Side-chain edits in a minibinder against HypC

The surface that the binder covers on HypC, a hydrogenase maturation factor from Bacillota, takes in the target's N-terminus, several strands with their neighbouring loops, and a leucine-rich helix. It is largely nonpolar, with some acidic and polar residues. The binder is a helical protein of 92 residues. All structures described here are models of the two proteins together, and every outcome is predicted from them rather than measured.

Target sequence: MCLAIPGTITAIEQEEAVVDYGGTTRRASIRLLPDSTIGDTVLVHAGFVIQKLDPESGAELEALLKEIESL

Starting binder, which serves as the first lead: HHKRRQYRALLRRFLRRLRRRGVRMSRRTRRSLVRKANALYRRFARTGNDRAFERDSAEIYVEMLPMIAEEDREVFVVHLTAFIRAIHHLLQ

Folding the sequences together gives this model.
Amino acid sequence: MCLAIPGTITAIEQEEAVVDYGGTTRRASIRLLPDSTIGDTVLVHAGFVIQKLDPESGAELEALLKEIESL
Amino acid sequence: HHKRRQYRALLRRFLRRLRRRGVRMSRRTRRSLVRKANALYRRFARTGNDRAFERDSAEIYVEMLPMIAEEDREVFVVHLTAFIRAIHHLLQ
Repeated sequence: MCLAIPGTITAIEQEEAVVDYGGTTRRASIRLLPDSTIGDTVLVHAGFVIQKLDPESGAELEALLKEIESL
Repeated sequence: HHKRRQYRALLRRFLRRLRRRGVRMSRRTRRSLVRKANALYRRFARTGNDRAFERDSAEIYVEMLPMIAEEDREVFVVHLTAFIRAIHHLLQ
């Protein structure tokens, strides 16, 4: 089960990012966003970095996801 | 049958939120998004297959993002992600 949540890129090796979710890490391709850099907050889906998020967008997503969990 | 009604409400809210946030879509782009969303819902409602749901969801991002203006993509992805998650939750 893959749930889209924001993570932080902590390493990039060629075309692959290591994304940290507060202690848990996952690898994701940056082929869709090749200008991804260490420190970026990103969404990962299906093994790809699909979008960079600024802090306001990350907070909006977290709020929307919390609404869903209260359903 | 009430799940289908709930899904349609989620879809309407998702599209309304995109419009309110200023995400610009042609009628053709919007129809494509709706068609893909409906297919995602129908397949997951039928199968409950999480891996297929992930793959189908990924295809929506990959196919739709080029149709969305670059400056609108961040908001589009935020709301699409929440919508996809709501479909998954509804059908648990």

What happens on changing binder glutamate 74 to arginine, in helix 4? Predicted affinity stays about level, and the edit is not kept. Glu74 lies against target Gln51, Leu53 and Ser57, and hydrogen-bonds to that serine and the backbone of Asp54. Arginine touches only Gln51, but removing a negative charge near target Asp54 may offset the losses.

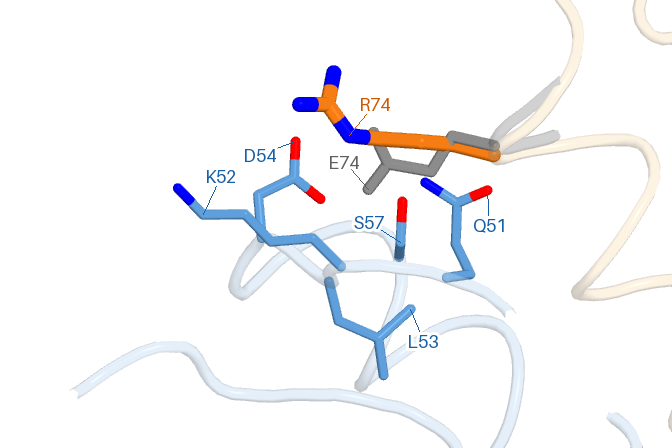
Glutamate 74 to arginine near target Gln51, Asp54 and Ser57, with the old side chain gray, the new one orange and target residues blue. Only one of the repeated predictions is pictured each time, with dashes for its possible hydrogen bonds; the description keeps to bonds found in a majority of the models.

How does glutamate 74 to aspartate compare? Predicted affinity decreases. Aspartate hydrogen-bonds to target Gln51 but gives up the bonds to target Asp54 and Ser57. The shorter acid probably retains the repulsion from Asp54 without the contacts that compensate for it.

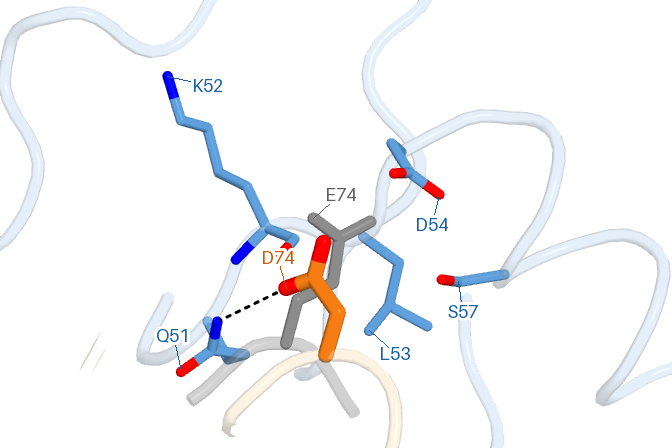
Glutamate 74 to aspartate, beside target Gln51, Asp54 and Ser57.

What comes of arginine 85 to histidine together with alanine 86 to valine, both in helix 4? Computed binding goes up, and this mutant becomes the current lead. His85 loses arginine's salt bridge to target Glu69, stays against Leu3 and Leu65, and adds contact with Ile68 and a hydrogen bond to the Ala4 backbone. Val86, like alanine, rests on target Ile68. Binder Ser57 also gains a hydrogen bond to target His45. The fit may be closer, but neither edit can be credited alone.

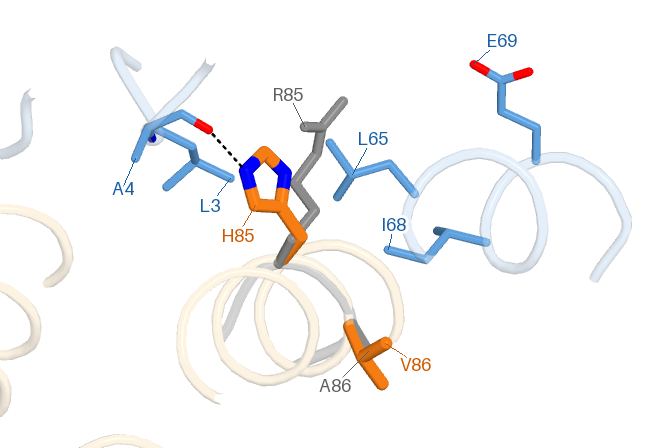
Arginine 85 to histidine and alanine 86 to valine, with target Leu3, Ala4, Leu65, Ile68 and Glu69.

In this new lead, what does glutamate 74 to proline do? It is expected to hurt. Proline only grazes the target from Gln51 to Leu53 and at Ser57. Its ring cannot form glutamate's hydrogen bonds, and it probably lacks the reach to pack well here.

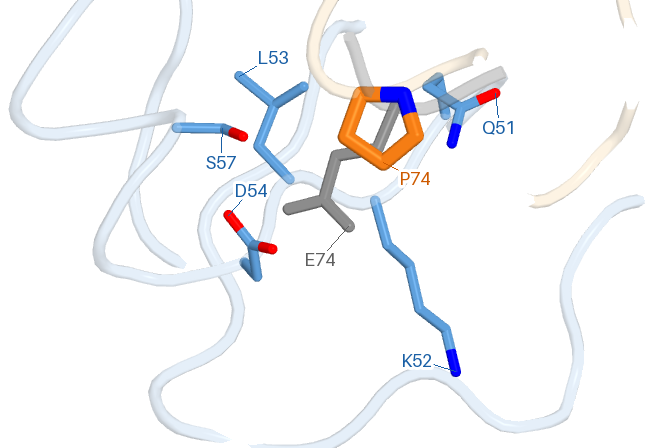
Glutamate 74 to proline, near target Gln51, Lys52, Leu53 and Ser57.

How does a mutant fare with arginine 17 to histidine in helix 1 and glutamate 54 to arginine in helix 3? Predicted affinity falls sharply. His17 loses the salt bridge to target Glu67. Arg54 keeps a backbone hydrogen bond to target His45, but leaves Met1 and Ala46 and brings positive charge near target Arg26. Either electrostatic change could contribute.

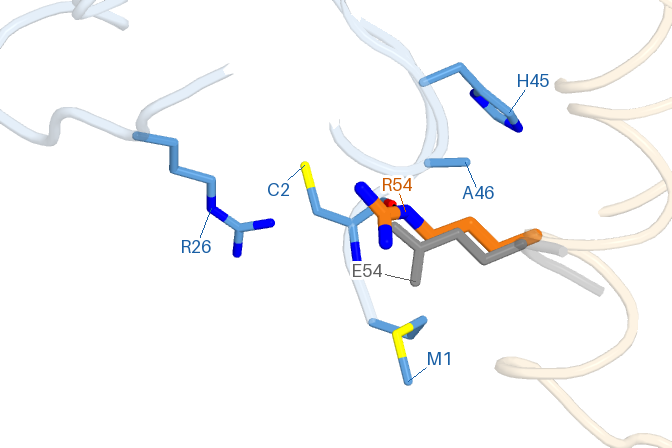
Glutamate 54 to arginine, with target Met1, Arg26, His45 and Ala46.

What follows from valine 62 to glycine, in helix 3? Computed binding hardly moves, and the current lead stays. Neither residue has lasting contact with the target, although the hydrogen bond from binder Ser57 to target His45 disappears.

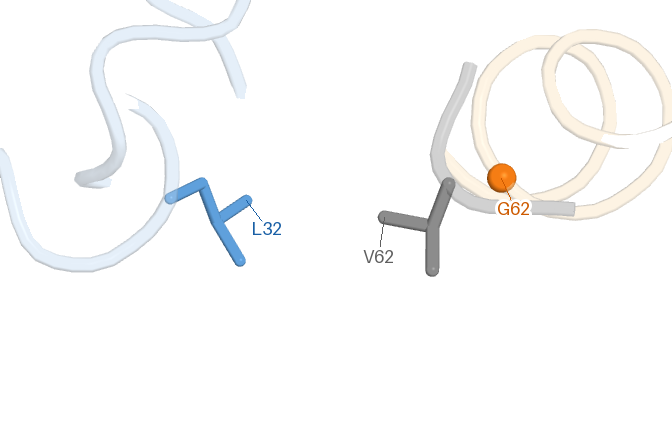
Valine 62 to glycine, with target Leu32.

What about glutamine 6 to arginine, in helix 1? The predicted effect is roughly neutral, so glutamine remains. Unlike glutamine, arginine just reaches target Leu71, and binder Arg13 gains a salt bridge to target Glu67. These additions seem to count for little.

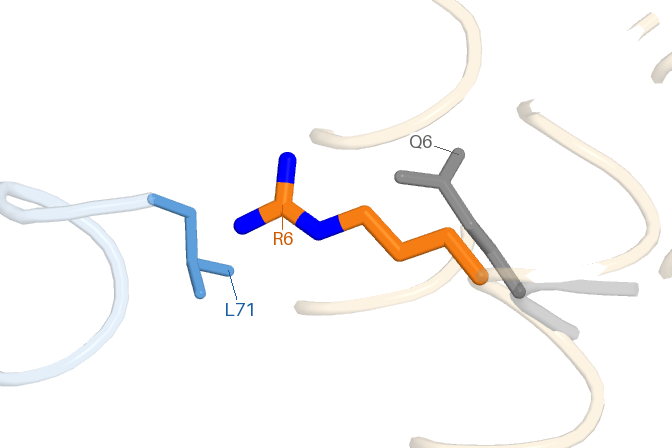
Glutamine 6 to arginine, near target Leu71.

What is the effect of threonine 81 to isoleucine, in helix 4? Computed binding goes down. Isoleucine keeps threonine's contacts with target Ala4, Leu43 and Leu61 and adds Ile50. However, binder Glu54 and Ser57 lose their hydrogen bonds to target His45, and binder His85 loses its bond to Ala4. The extra bulk may push these partners apart.

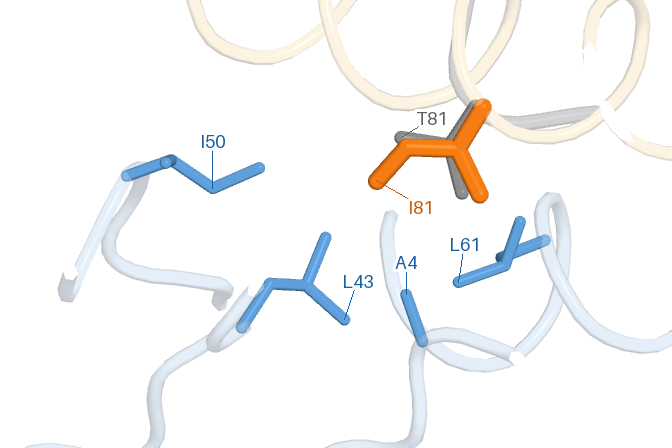
Threonine 81 to isoleucine, among target Ala4, Leu43, Ile50 and Leu61.

What if glutamate 54 to proline is paired with glutamate 74 to lysine? The predicted effect is negative. Lys74 trades glutamate's packing and hydrogen bonds for a salt bridge to target Asp54. Pro54 only skims the target's N-terminus and loses the backbone bond to His45. Proline may also strain helix 3, so the pair cannot show what lysine does alone.

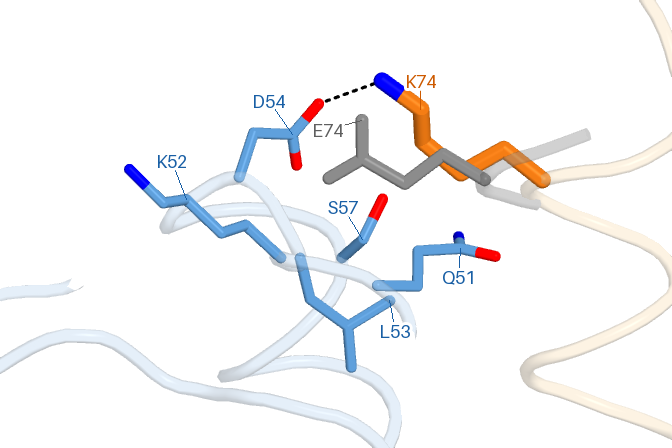
Glutamate 74 to lysine, beside target Gln51, Asp54 and Ser57.

How do arginine 13 to asparagine, in helix 1, and glutamate 54 to valine work out together? Predicted affinity decreases greatly. Asn13 loses only a faint contact with target Glu67, and Val54 keeps glutamate's contacts, so the edited sites explain little. Elsewhere, binder Arg17 loses its salt bridge to Glu67 and binder His79 its packing against target Glu60 and Leu64, which may matter more.

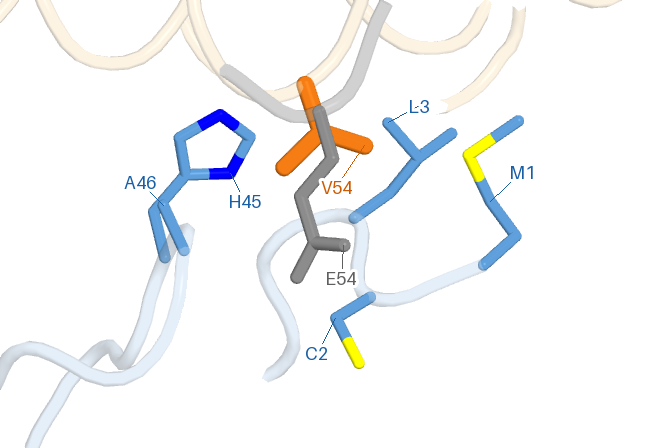
Glutamate 54 to valine, with target Met1, His45 and Ala46.

What does histidine 85 to tyrosine bring? Predicted affinity falls. Tyrosine still meets target Leu65 and Ile68 and hydrogen-bonds to Glu69, but loses Leu3 and the bond to the Ala4 backbone. The smaller histidine ring seems better placed to hold the target's N-terminal segment.

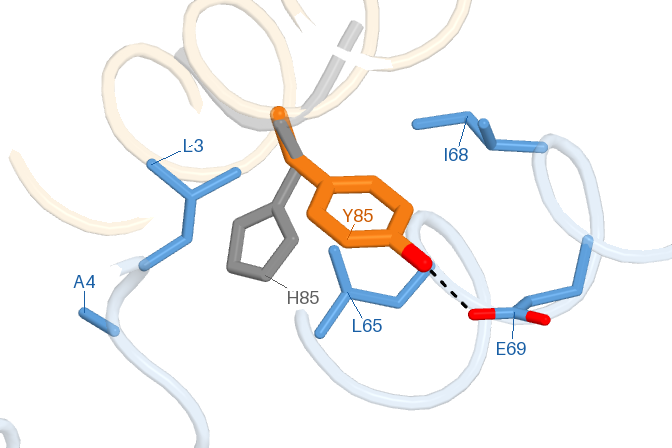
Histidine 85 to tyrosine, with target Leu3, Ala4, Leu65, Ile68 and Glu69.

And histidine 79 to arginine combined with histidine 85 to arginine, both in helix 4? This is expected to hurt considerably. The arginines form salt bridges to target Glu60 and Glu69 respectively, but position 79 lets go of target Leu64, and position 85 of Leu3 and Ala4. Binder Arg17 also loses its salt bridge. Charge pairs, which compete with water, may be poor substitutes for close packing.

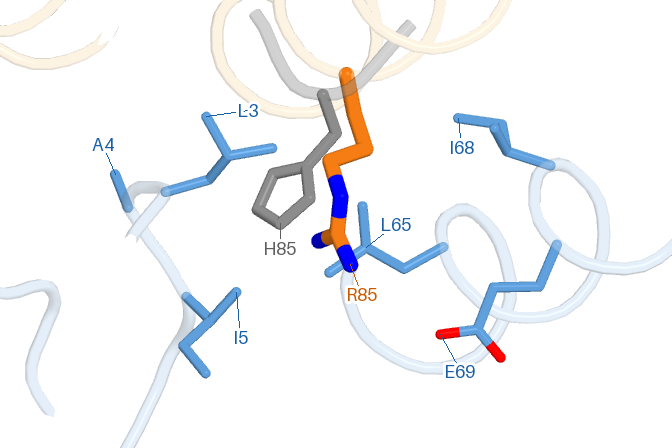
Histidine 85 to arginine, with target Leu3, Ala4, Leu65, Ile68 and Glu69.

What results from alanine 58 to leucine, in helix 3? Predicted affinity rises sharply, making this mutant the current lead. Alanine scarcely reaches target His45 and Ala46, whereas leucine lies against both and against Phe48. The larger side chain probably fills vacant space and shields the aromatic surface from water.

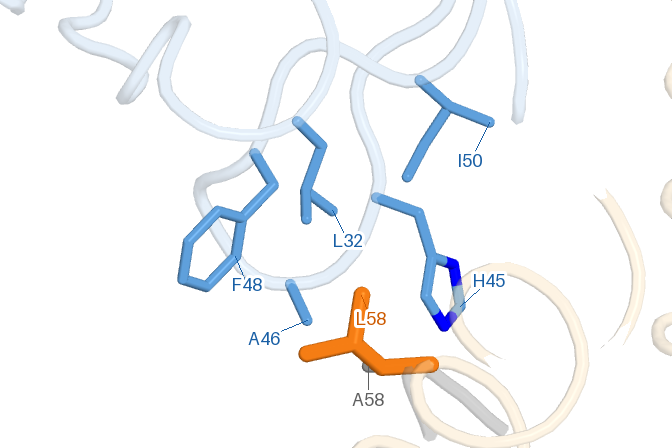
Alanine 58 to leucine, beside target His45, Ala46 and Phe48.

How does alanine 82 to methionine, in helix 4, turn out? Computed binding goes down. Methionine touches only target Leu64, just as alanine does, while binder Arg17 loses its salt bridge and binder Val77 its contact with target Ile50. There may be no room here for a longer chain.

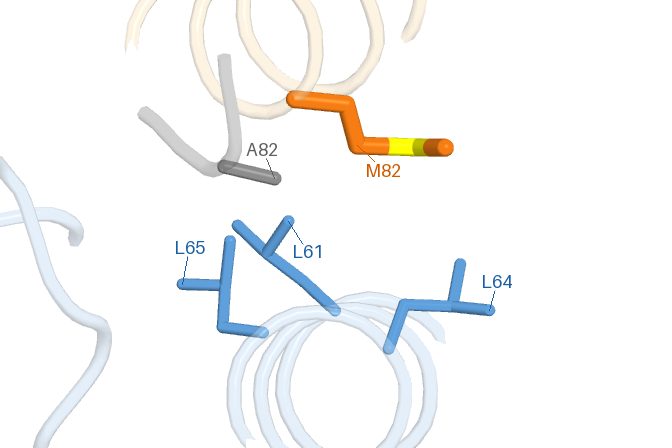
Alanine 82 to methionine, near target Leu61, Leu64 and Leu65.

What happens with lysine 36 to alanine, in helix 2? Predicted affinity decreases. Neither residue holds a contact with the target. Other contacts shift both ways, with binder Phe14 gaining target Ile68 and binder Val78 losing target Glu60, for example, but they offer no clear explanation.

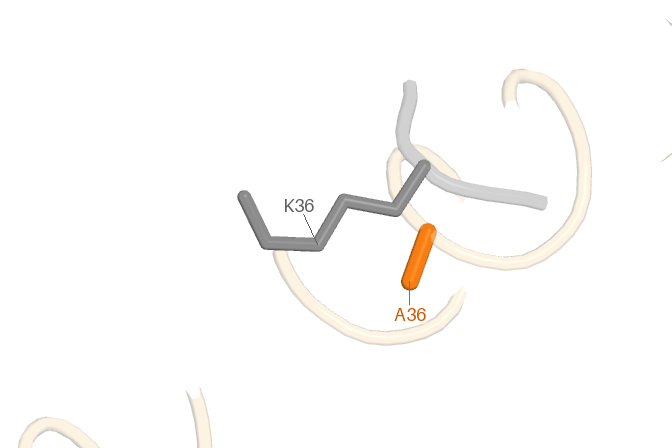
Lysine 36 to alanine, with the old binder overlaid on the new pose and no target residue close enough to draw.

How does leucine 58 to serine compare with the current lead? The predicted effect is strongly negative. Serine merely brushes target Ala4 and His45, giving up leucine's packing on His45, Ala46 and Phe48. Binder Glu54 also loses its hold on His45 and Ala46. As with alanine, the side chain appears too small for the site.

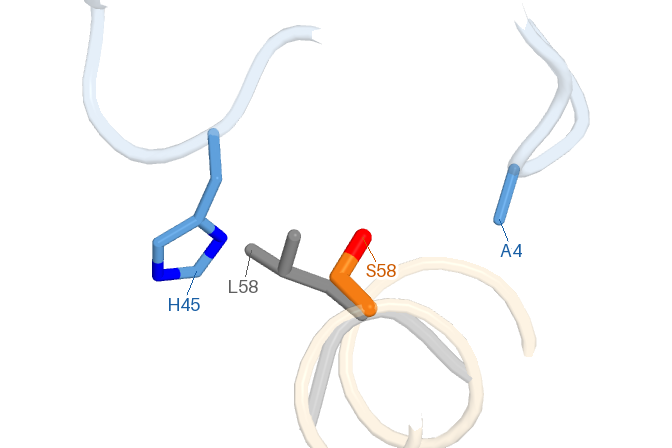
Leucine 58 to serine, near target Ala4 and His45, with the old binder overlaid on the new pose.

What does alanine 69 to proline do in a binder loop? Predicted affinity is essentially unchanged, and the edit is not carried forward. Neither residue engages the target, and the loop apparently tolerates the rigid ring.

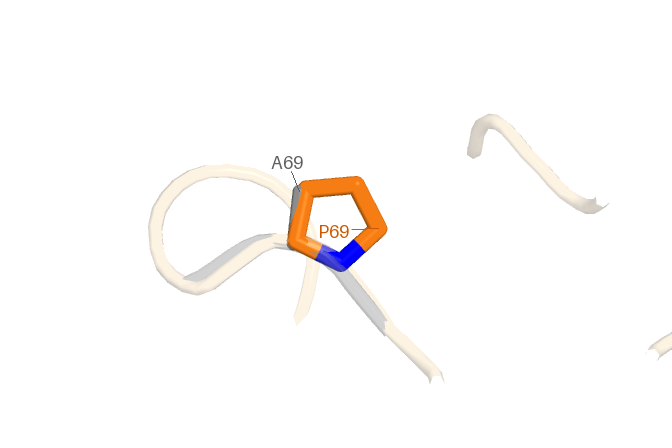
Alanine 69 to proline, with no target residue near enough to show.

What comes of leucine 58 to histidine? Predicted affinity increases, and this mutant takes over as the current lead. Histidine preserves the packing on target His45, Ala46 and Phe48 and adds a hydrogen bond to His45. Combining bulk with a polar group probably explains the gain, which comes even though binder Arg17 loses its salt bridge and binder Glu54 its backbone bond.

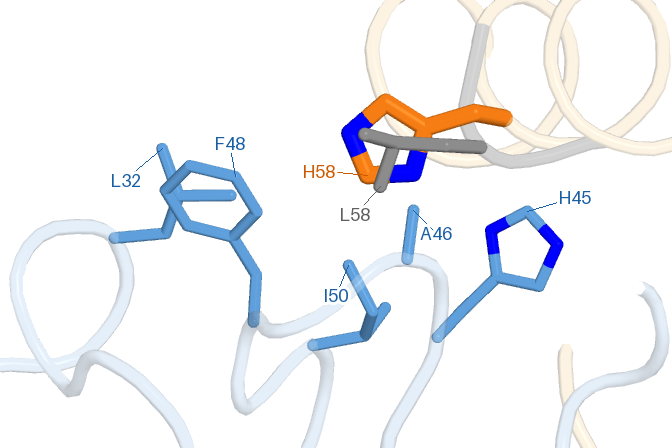
Leucine 58 to histidine, beside target His45, Ala46 and Phe48.

What if arginine 21 to methionine, in helix 1, accompanies glutamate 54 to tyrosine? Computed binding goes down steeply. Met21 cannot keep the salt bridge to target Glu60. Tyr54 stays on target Cys2 but exchanges Ala46 for Met1, and binder His58 comes away from Ala46 and Phe48. Either edit could be responsible.

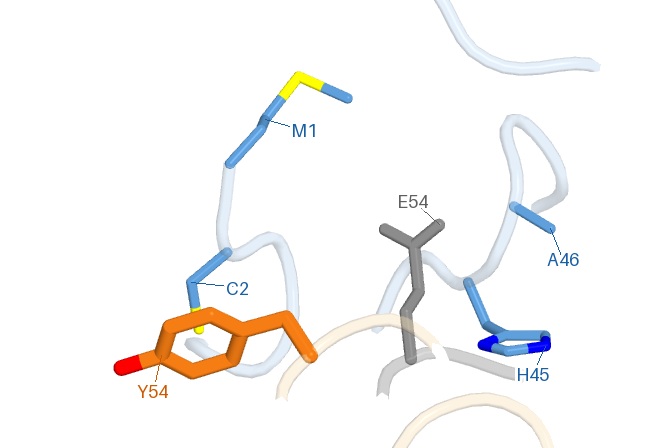
Glutamate 54 to tyrosine, with target Met1, Cys2, His45 and Ala46.

The best design overall carries alanine 58 to histidine, arginine 85 to histidine and alanine 86 to valine. Its predicted affinity is far above that of the start, and its interface is modelled with confidence.

Final sequence: HHKRRQYRALLRRFLRRLRRRGVRMSRRTRRSLVRKANALYRRFARTGNDRAFERDSHEIYVEMLPMIAEEDREVFVVHLTAFIHVIHHLLQ

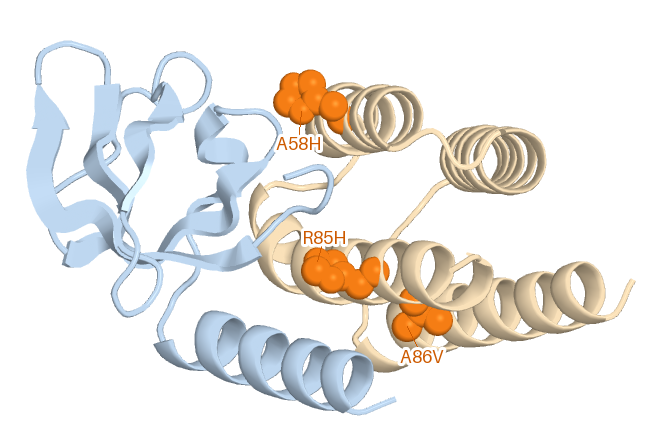
The final complex, with the target pale blue, the binder pale orange and the side chains that differ from the start as orange spheres.

The predictions favor an interface carried by binder helices 3 and 4. Position 58 needs enough bulk to cover target His45, Ala46 and Phe48, ideally with a hydrogen bond, as histidine provides. Histidine is also preferred at 85, alongside Val86, where it spans target Leu3 and Leu65 and bonds to the Ala4 backbone. Binder Tyr61, Val77 and Val78 supply further packing, though no edit tests them. Compact threonine at 81 and alanine at 82 are favored over the larger residues tried, and position 74 does better with glutamate or arginine than with aspartate or proline.

The models also favor keeping binder Glu54 and the salt bridge from binder Arg21 to target Glu60, although both are changed only in paired edits. They argue against small side chains at 58, tyrosine at 85, and giving up close packing or backbone hydrogen bonds in exchange for new salt bridges to the target's acidic residues.